# Side-chain changes in a minibinder against a PTS IIA component

The target was the IIA component of a beta-glucoside-specific PTS system from Bacilli.

Target sequence: MADNNELTTELDSMAIILHAGNAKSCAFEALKEVKERNTEAFTRKITEAKEEIKLAHRAHAELLRKLSSENRMKEVDLLLVHAEGHLSSTDIAVDMIRELGEIYQWKWSLSNE

Starting binder sequence: GEEDVEEIVEAMRKKVRDRYKRFYDRDNEEAKLIFSQLFDVVQSILDIELEVDDPSSVKKVVKKMEALLSYYEDELRKELLALFDDDDDD

All structures and binding outcomes below came from computational prediction, and none was measured experimentally.

## The binder's loop and the start of helix 3

The first variant, V58W, was predicted to destabilize the complex severely. Binder Val58, in helix 3, had only grazed target Tyr104, and with tryptophan no reliable binding arrangement emerged. The large indole may have been hard to accommodate there. The starting design remained the parent sequence, the best so far and the basis for the next change.

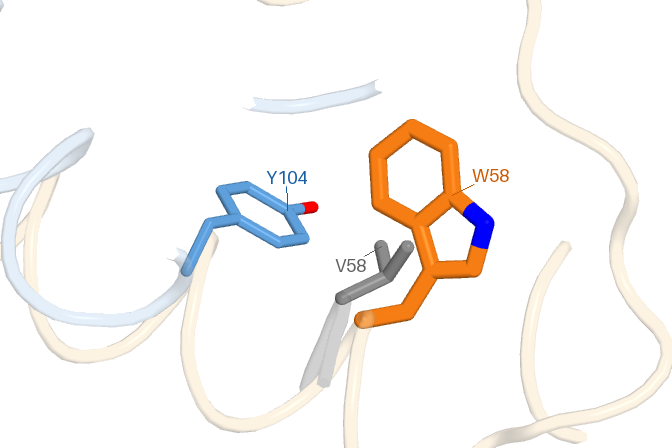
V58W near target Tyr104, overlaid on the parent's pose, with the old side chain gray, the new one orange and target residues blue. Each close-up shows one of several predicted models, with close polar atoms joined by dashes; the discussion ignores those that don't recur across predictions.

With E49R, the modelled interface deteriorated sharply. Glu49, in the binder's loop, had rested against target Tyr104 and hydrogen-bonded to it, whereas the arginine variant could not be placed with confidence. Losing the carboxylate, a good hydrogen-bond acceptor, was a plausible cause.

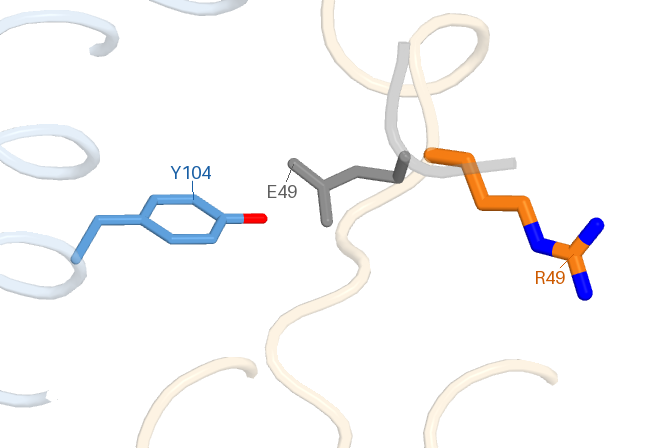
E49R beside target Tyr104.

V52L was expected to enhance affinity and entered the parent sequence. In the loop, Val52 had lain against target Lys35 and Tyr104; leucine kept Tyr104 and exchanged Lys35 for Trp108. Its longer hydrocarbon side chain probably suited these aromatic neighbours, although contacts along binder helix 2 also rearranged.

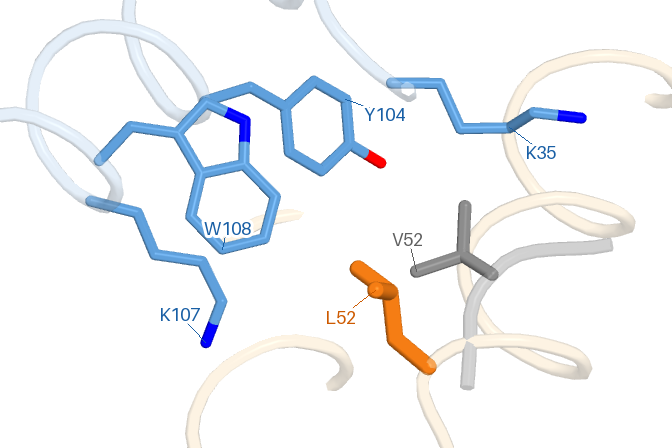
V52L with target Lys35, Tyr104, Lys107 and Trp108.

A large loss of affinity was predicted for D54N. The loop's Asp54 had formed a salt bridge with target Lys107, and the variant had no dependable docking geometry. Because asparagine is similar in size but neutral, the charge was likely what mattered.

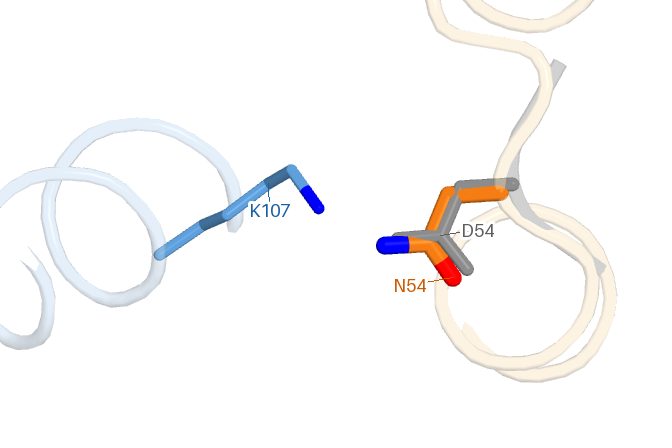
D54N near target Lys107, overlaid on the parent's pose.

## The faces of binder helices 2 and 3

L38F was predicted to stabilize the complex and was carried forward. Leu38, in helix 2, had contacted target Ile92, while phenylalanine covered both Ile92 and Ser88. The binder shifted, bringing its Glu30 and Ile34 against target Val81. The broad ring may have filled the space beside the small serine more completely.

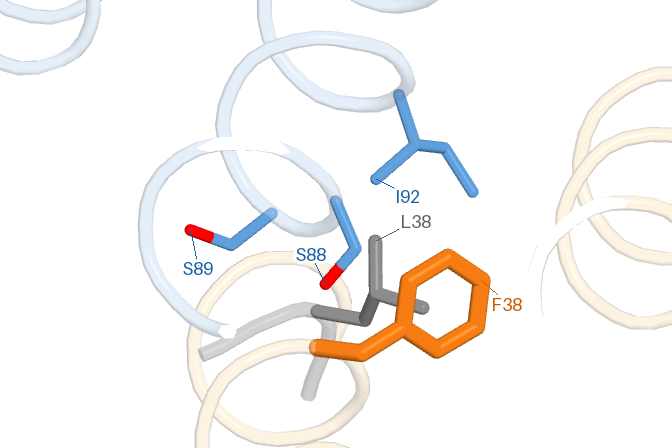
L38F with target Ser88, Ser89 and Ile92, the old binder overlaid on the new pose.

The modelled interface deteriorated greatly with L68F. Leu68, in helix 3, had sat against target Asp95 and Met96. Phenylalanine instead met Glu99, Leu100 and Ile103, with the binder in a different orientation, suggesting that the rigid ring did not fit where leucine had.

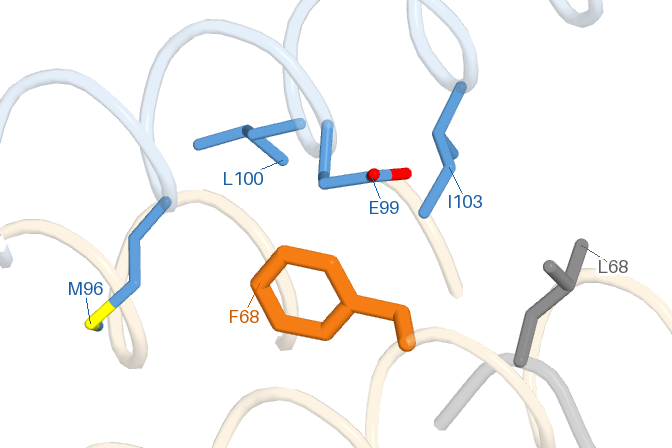
L68F with target Met96, Glu99, Leu100 and Ile103, the old binder overlaid on the new pose.

E79R was expected to reduce affinity substantially. Glu79, late in helix 3, had been close to the similarly charged target Glu84, so arginine might have relieved a repulsion. Yet no credible complex was obtained, a result the parent's contacts did not explain.

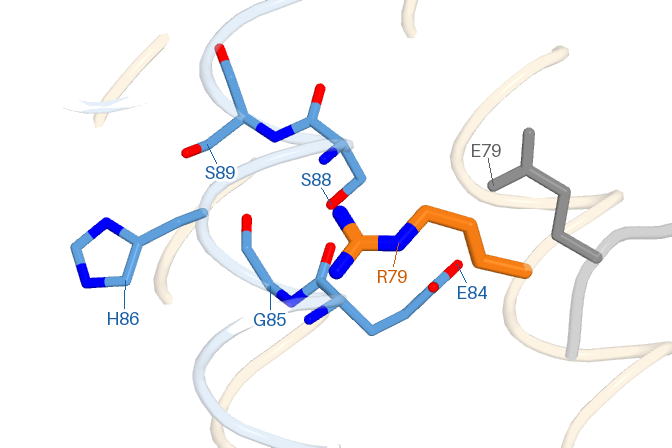
E79R near target Glu84, Gly85 and Ser88, overlaid on the parent's pose.

For Q37F, the prediction was a strongly destabilized complex. Gln37, in helix 2, had lain against target Gly85, and phenylalanine left the binder's placement uncertain. Glycine lets a partner approach closely, which may have favored a flexible, polar side chain over a stiff ring.

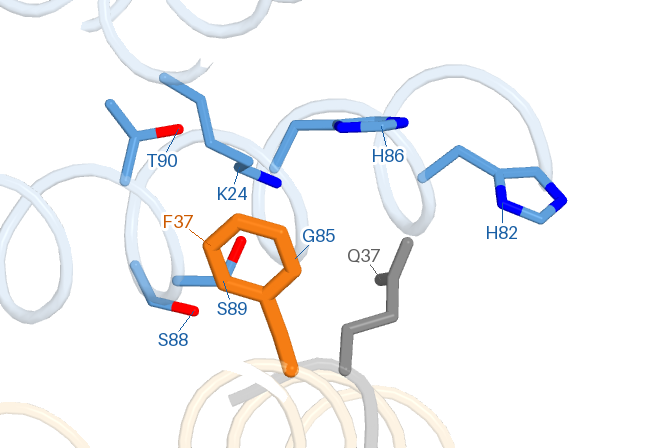
Q37F near target Lys24, Gly85, His86 and Ser89, overlaid on the parent's pose.

I45A made the modelled interface deteriorate markedly. From helix 2, Ile45 had engaged a hydrophobic patch formed by target Phe28, Ala93, Met96 and Ile97. Alanine touched only Leu100, and the binder shifted, also losing contacts made by its Ile34, Val41 and Val42. A methyl group was probably too small to fill the patch.

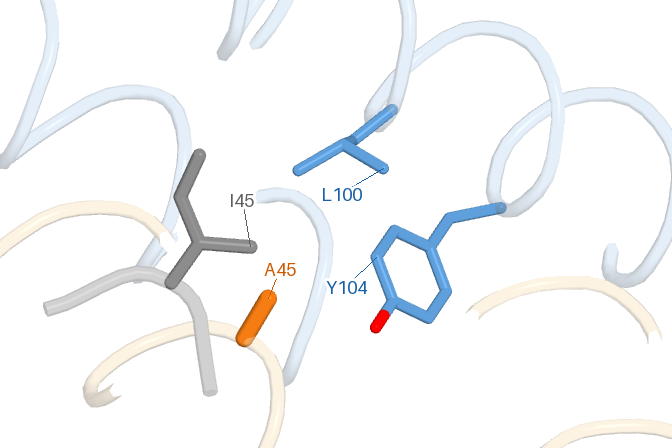
I45A with target Leu100 and Tyr104, the old binder overlaid on the new pose.

At the same position, I45D was predicted to reduce affinity drastically. Isoleucine's hydrophobic contacts gave way to no well-defined arrangement at all. Aspartate would place a charge among nonpolar groups, and together the two variants suggested a need for hydrophobic bulk.

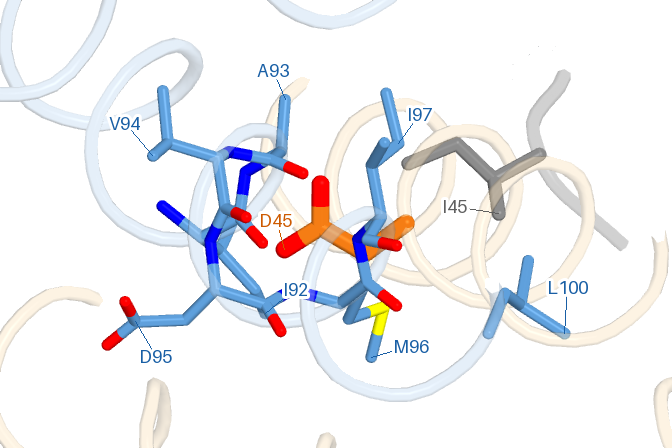
I45D near target Ala93, Met96, Ile97 and Leu100, overlaid on the parent's pose.

## The loop and the far end of helix 3

E49K was predicted to destabilize the complex profoundly. By this stage, binder Glu49 was linked to target Lys35 by a backbone hydrogen bond; with lysine, the binder found no convincing position. As with arginine, the acid was gone, and a positive charge near Lys35 may have added repulsion.

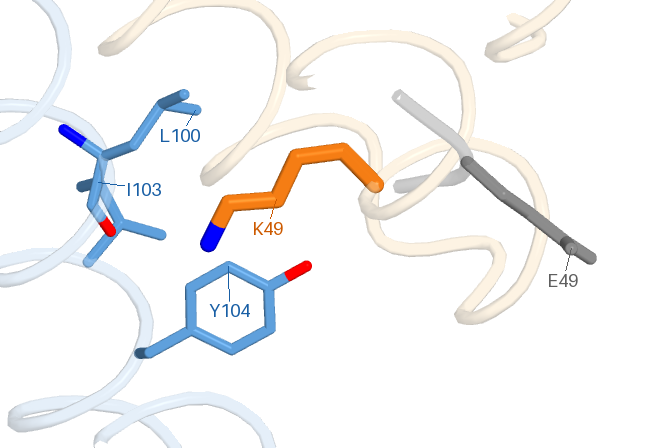
E49K near target Leu100, Ile103 and Tyr104, overlaid on the parent's pose.

Under A82I, the modelled interface deteriorated considerably. Neither alanine nor isoleucine at this helix 3 position touched the target consistently, yet the binder docked differently. Direct contacts offered no explanation.

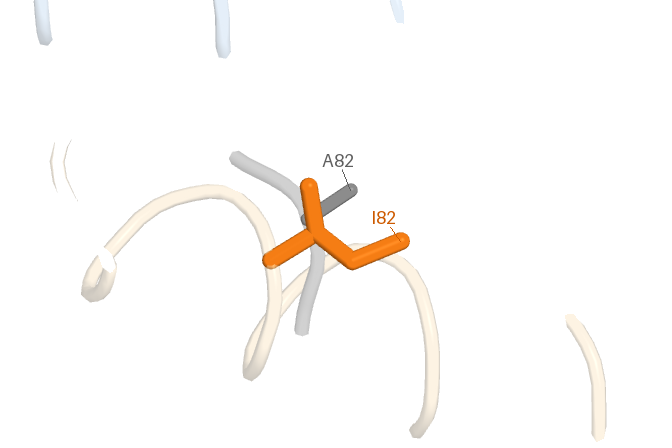
A82I, with the old binder overlaid on the new pose and no target residue close enough to draw.

E49A was expected to reduce affinity by a wide margin. The backbone hydrogen bond to target Lys35 disappeared, and alanine made no lasting contact. Binder Gln37 gained a hydrogen bond to target His86, but binder Val42 lost Ile92 and Met96, and Ile45 lost Ala93. Since a neutral residue also fared poorly, the common cause at position 49 appeared to be the loss of glutamate, beyond any added positive charge.

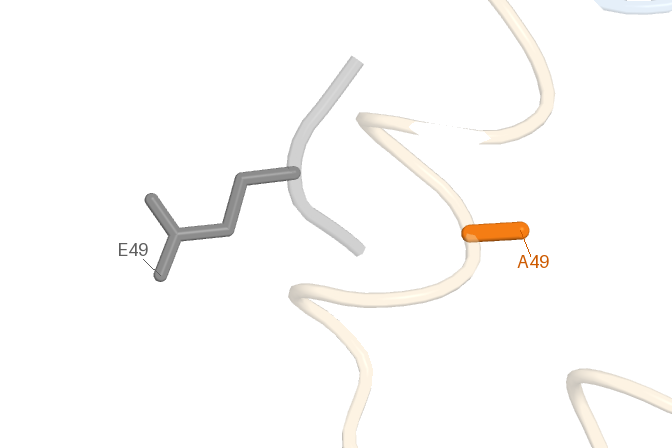
E49A, with the old binder overlaid on the new pose and no target residue close enough to draw.

## Along the target helix from Ser89 to Ile103

The modelled interface improved with Y72H, which joined the parent sequence. Tyr72, in helix 3, had contacted target Asp91, Ile92 and Asp95, hydrogen-bonding to the last. Histidine retained that bond and the packing against Asp91 and Ile92. A smaller polar ring may have sat more comfortably between the two aspartates, though the contacts differed too little to establish this.

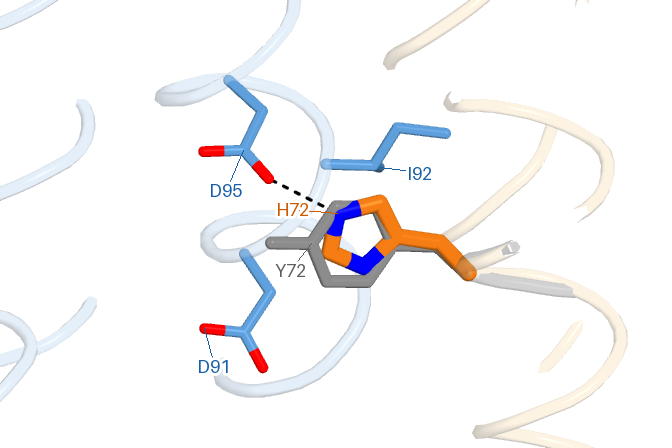
Y72H with target Asp91, Ile92 and Asp95.

V61A left predicted affinity essentially unchanged and was not adopted. Val61, in helix 3, had pressed against target Glu99, Leu100 and Ile103, whereas alanine merely brushed the last two. Binder Ile45, Ile48 and Glu51 each lost a contact too, but Glu49 gained a salt bridge with target Lys35 and packing against Phe28 and Leu31, perhaps offsetting the losses.

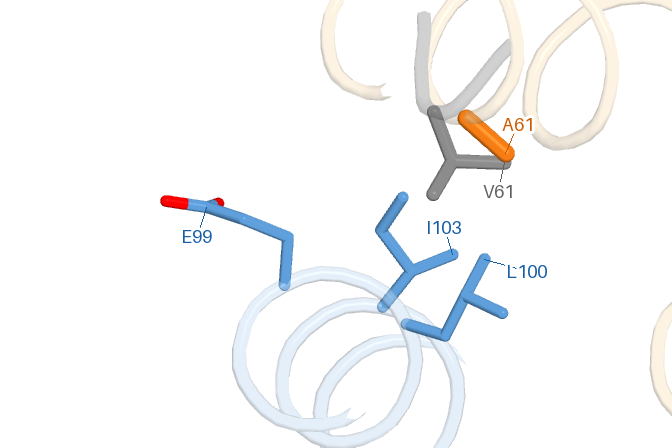
V61A with target Glu99, Leu100 and Ile103.

V41F was predicted to destabilize the complex greatly. Val41, in helix 2, had nestled against target Phe28, Ser89 and Ala93. Phenylalanine kept these neighbours and added Lys24, while in the loop Leu50 reached target Leu100 and Glu51 lost its backbone hydrogen bond to Lys107. The ring may have crowded a site that valine already filled.

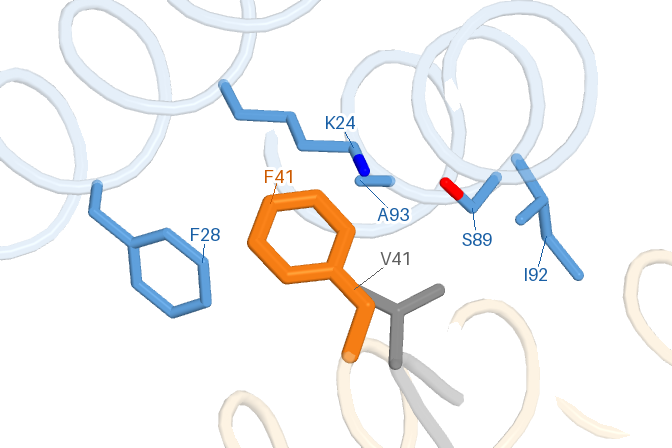
V41F with target Lys24, Phe28, Ser89 and Ala93.

## The interface as a whole

The best design carried V52L+L38F+Y72H. Its complex was modelled with confidence, and it was expected to bind far better than the starting design.

Final binder sequence: GEEDVEEIVEAMRKKVRDRYKRFYDRDNEEAKLIFSQFFDVVQSILDIELELDDPSSVKKVVKKMEALLSYHEDELRKELLALFDDDDDD

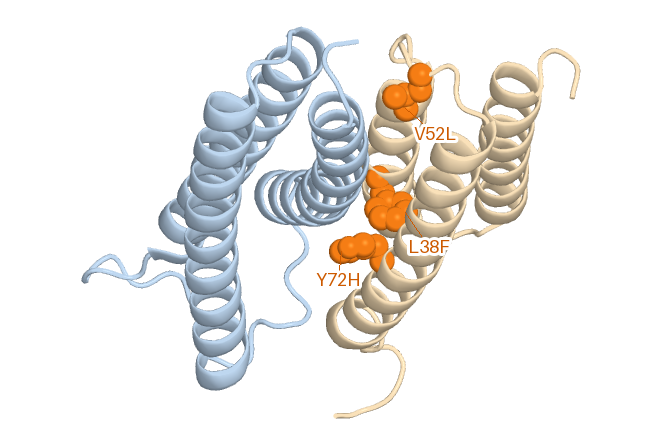
The final complex, with the target pale blue, the binder pale orange and the side chains that differ from the start as orange spheres.

The predictions favored a hydrophobic core of well-matched side chains. In the binder, this meant a bulky aliphatic residue at 45 against target Phe28, Ala93, Met96 and Ile97, a compact valine at 41, phenylalanine at 38 over Ser88 and Ile92, and leucine at 68 against Met96. Leucine also suited position 52, finally lying against target Ile103 and Tyr104, while position 61 tolerated valine or alanine.

Around that core, the models preferred histidine at 72 beside target Asp91 and Asp95, glutamine at 37 over Gly85, and acidic residues at 49 and 54 in the loop facing target Lys35 and Lys107. They argued against removing those acids, shrinking or charging position 45, and introducing phenylalanine at 37, 41 or 68 or tryptophan at 58. Arginine at 79 and isoleucine at 82 were also disfavored, for reasons the contacts left unresolved.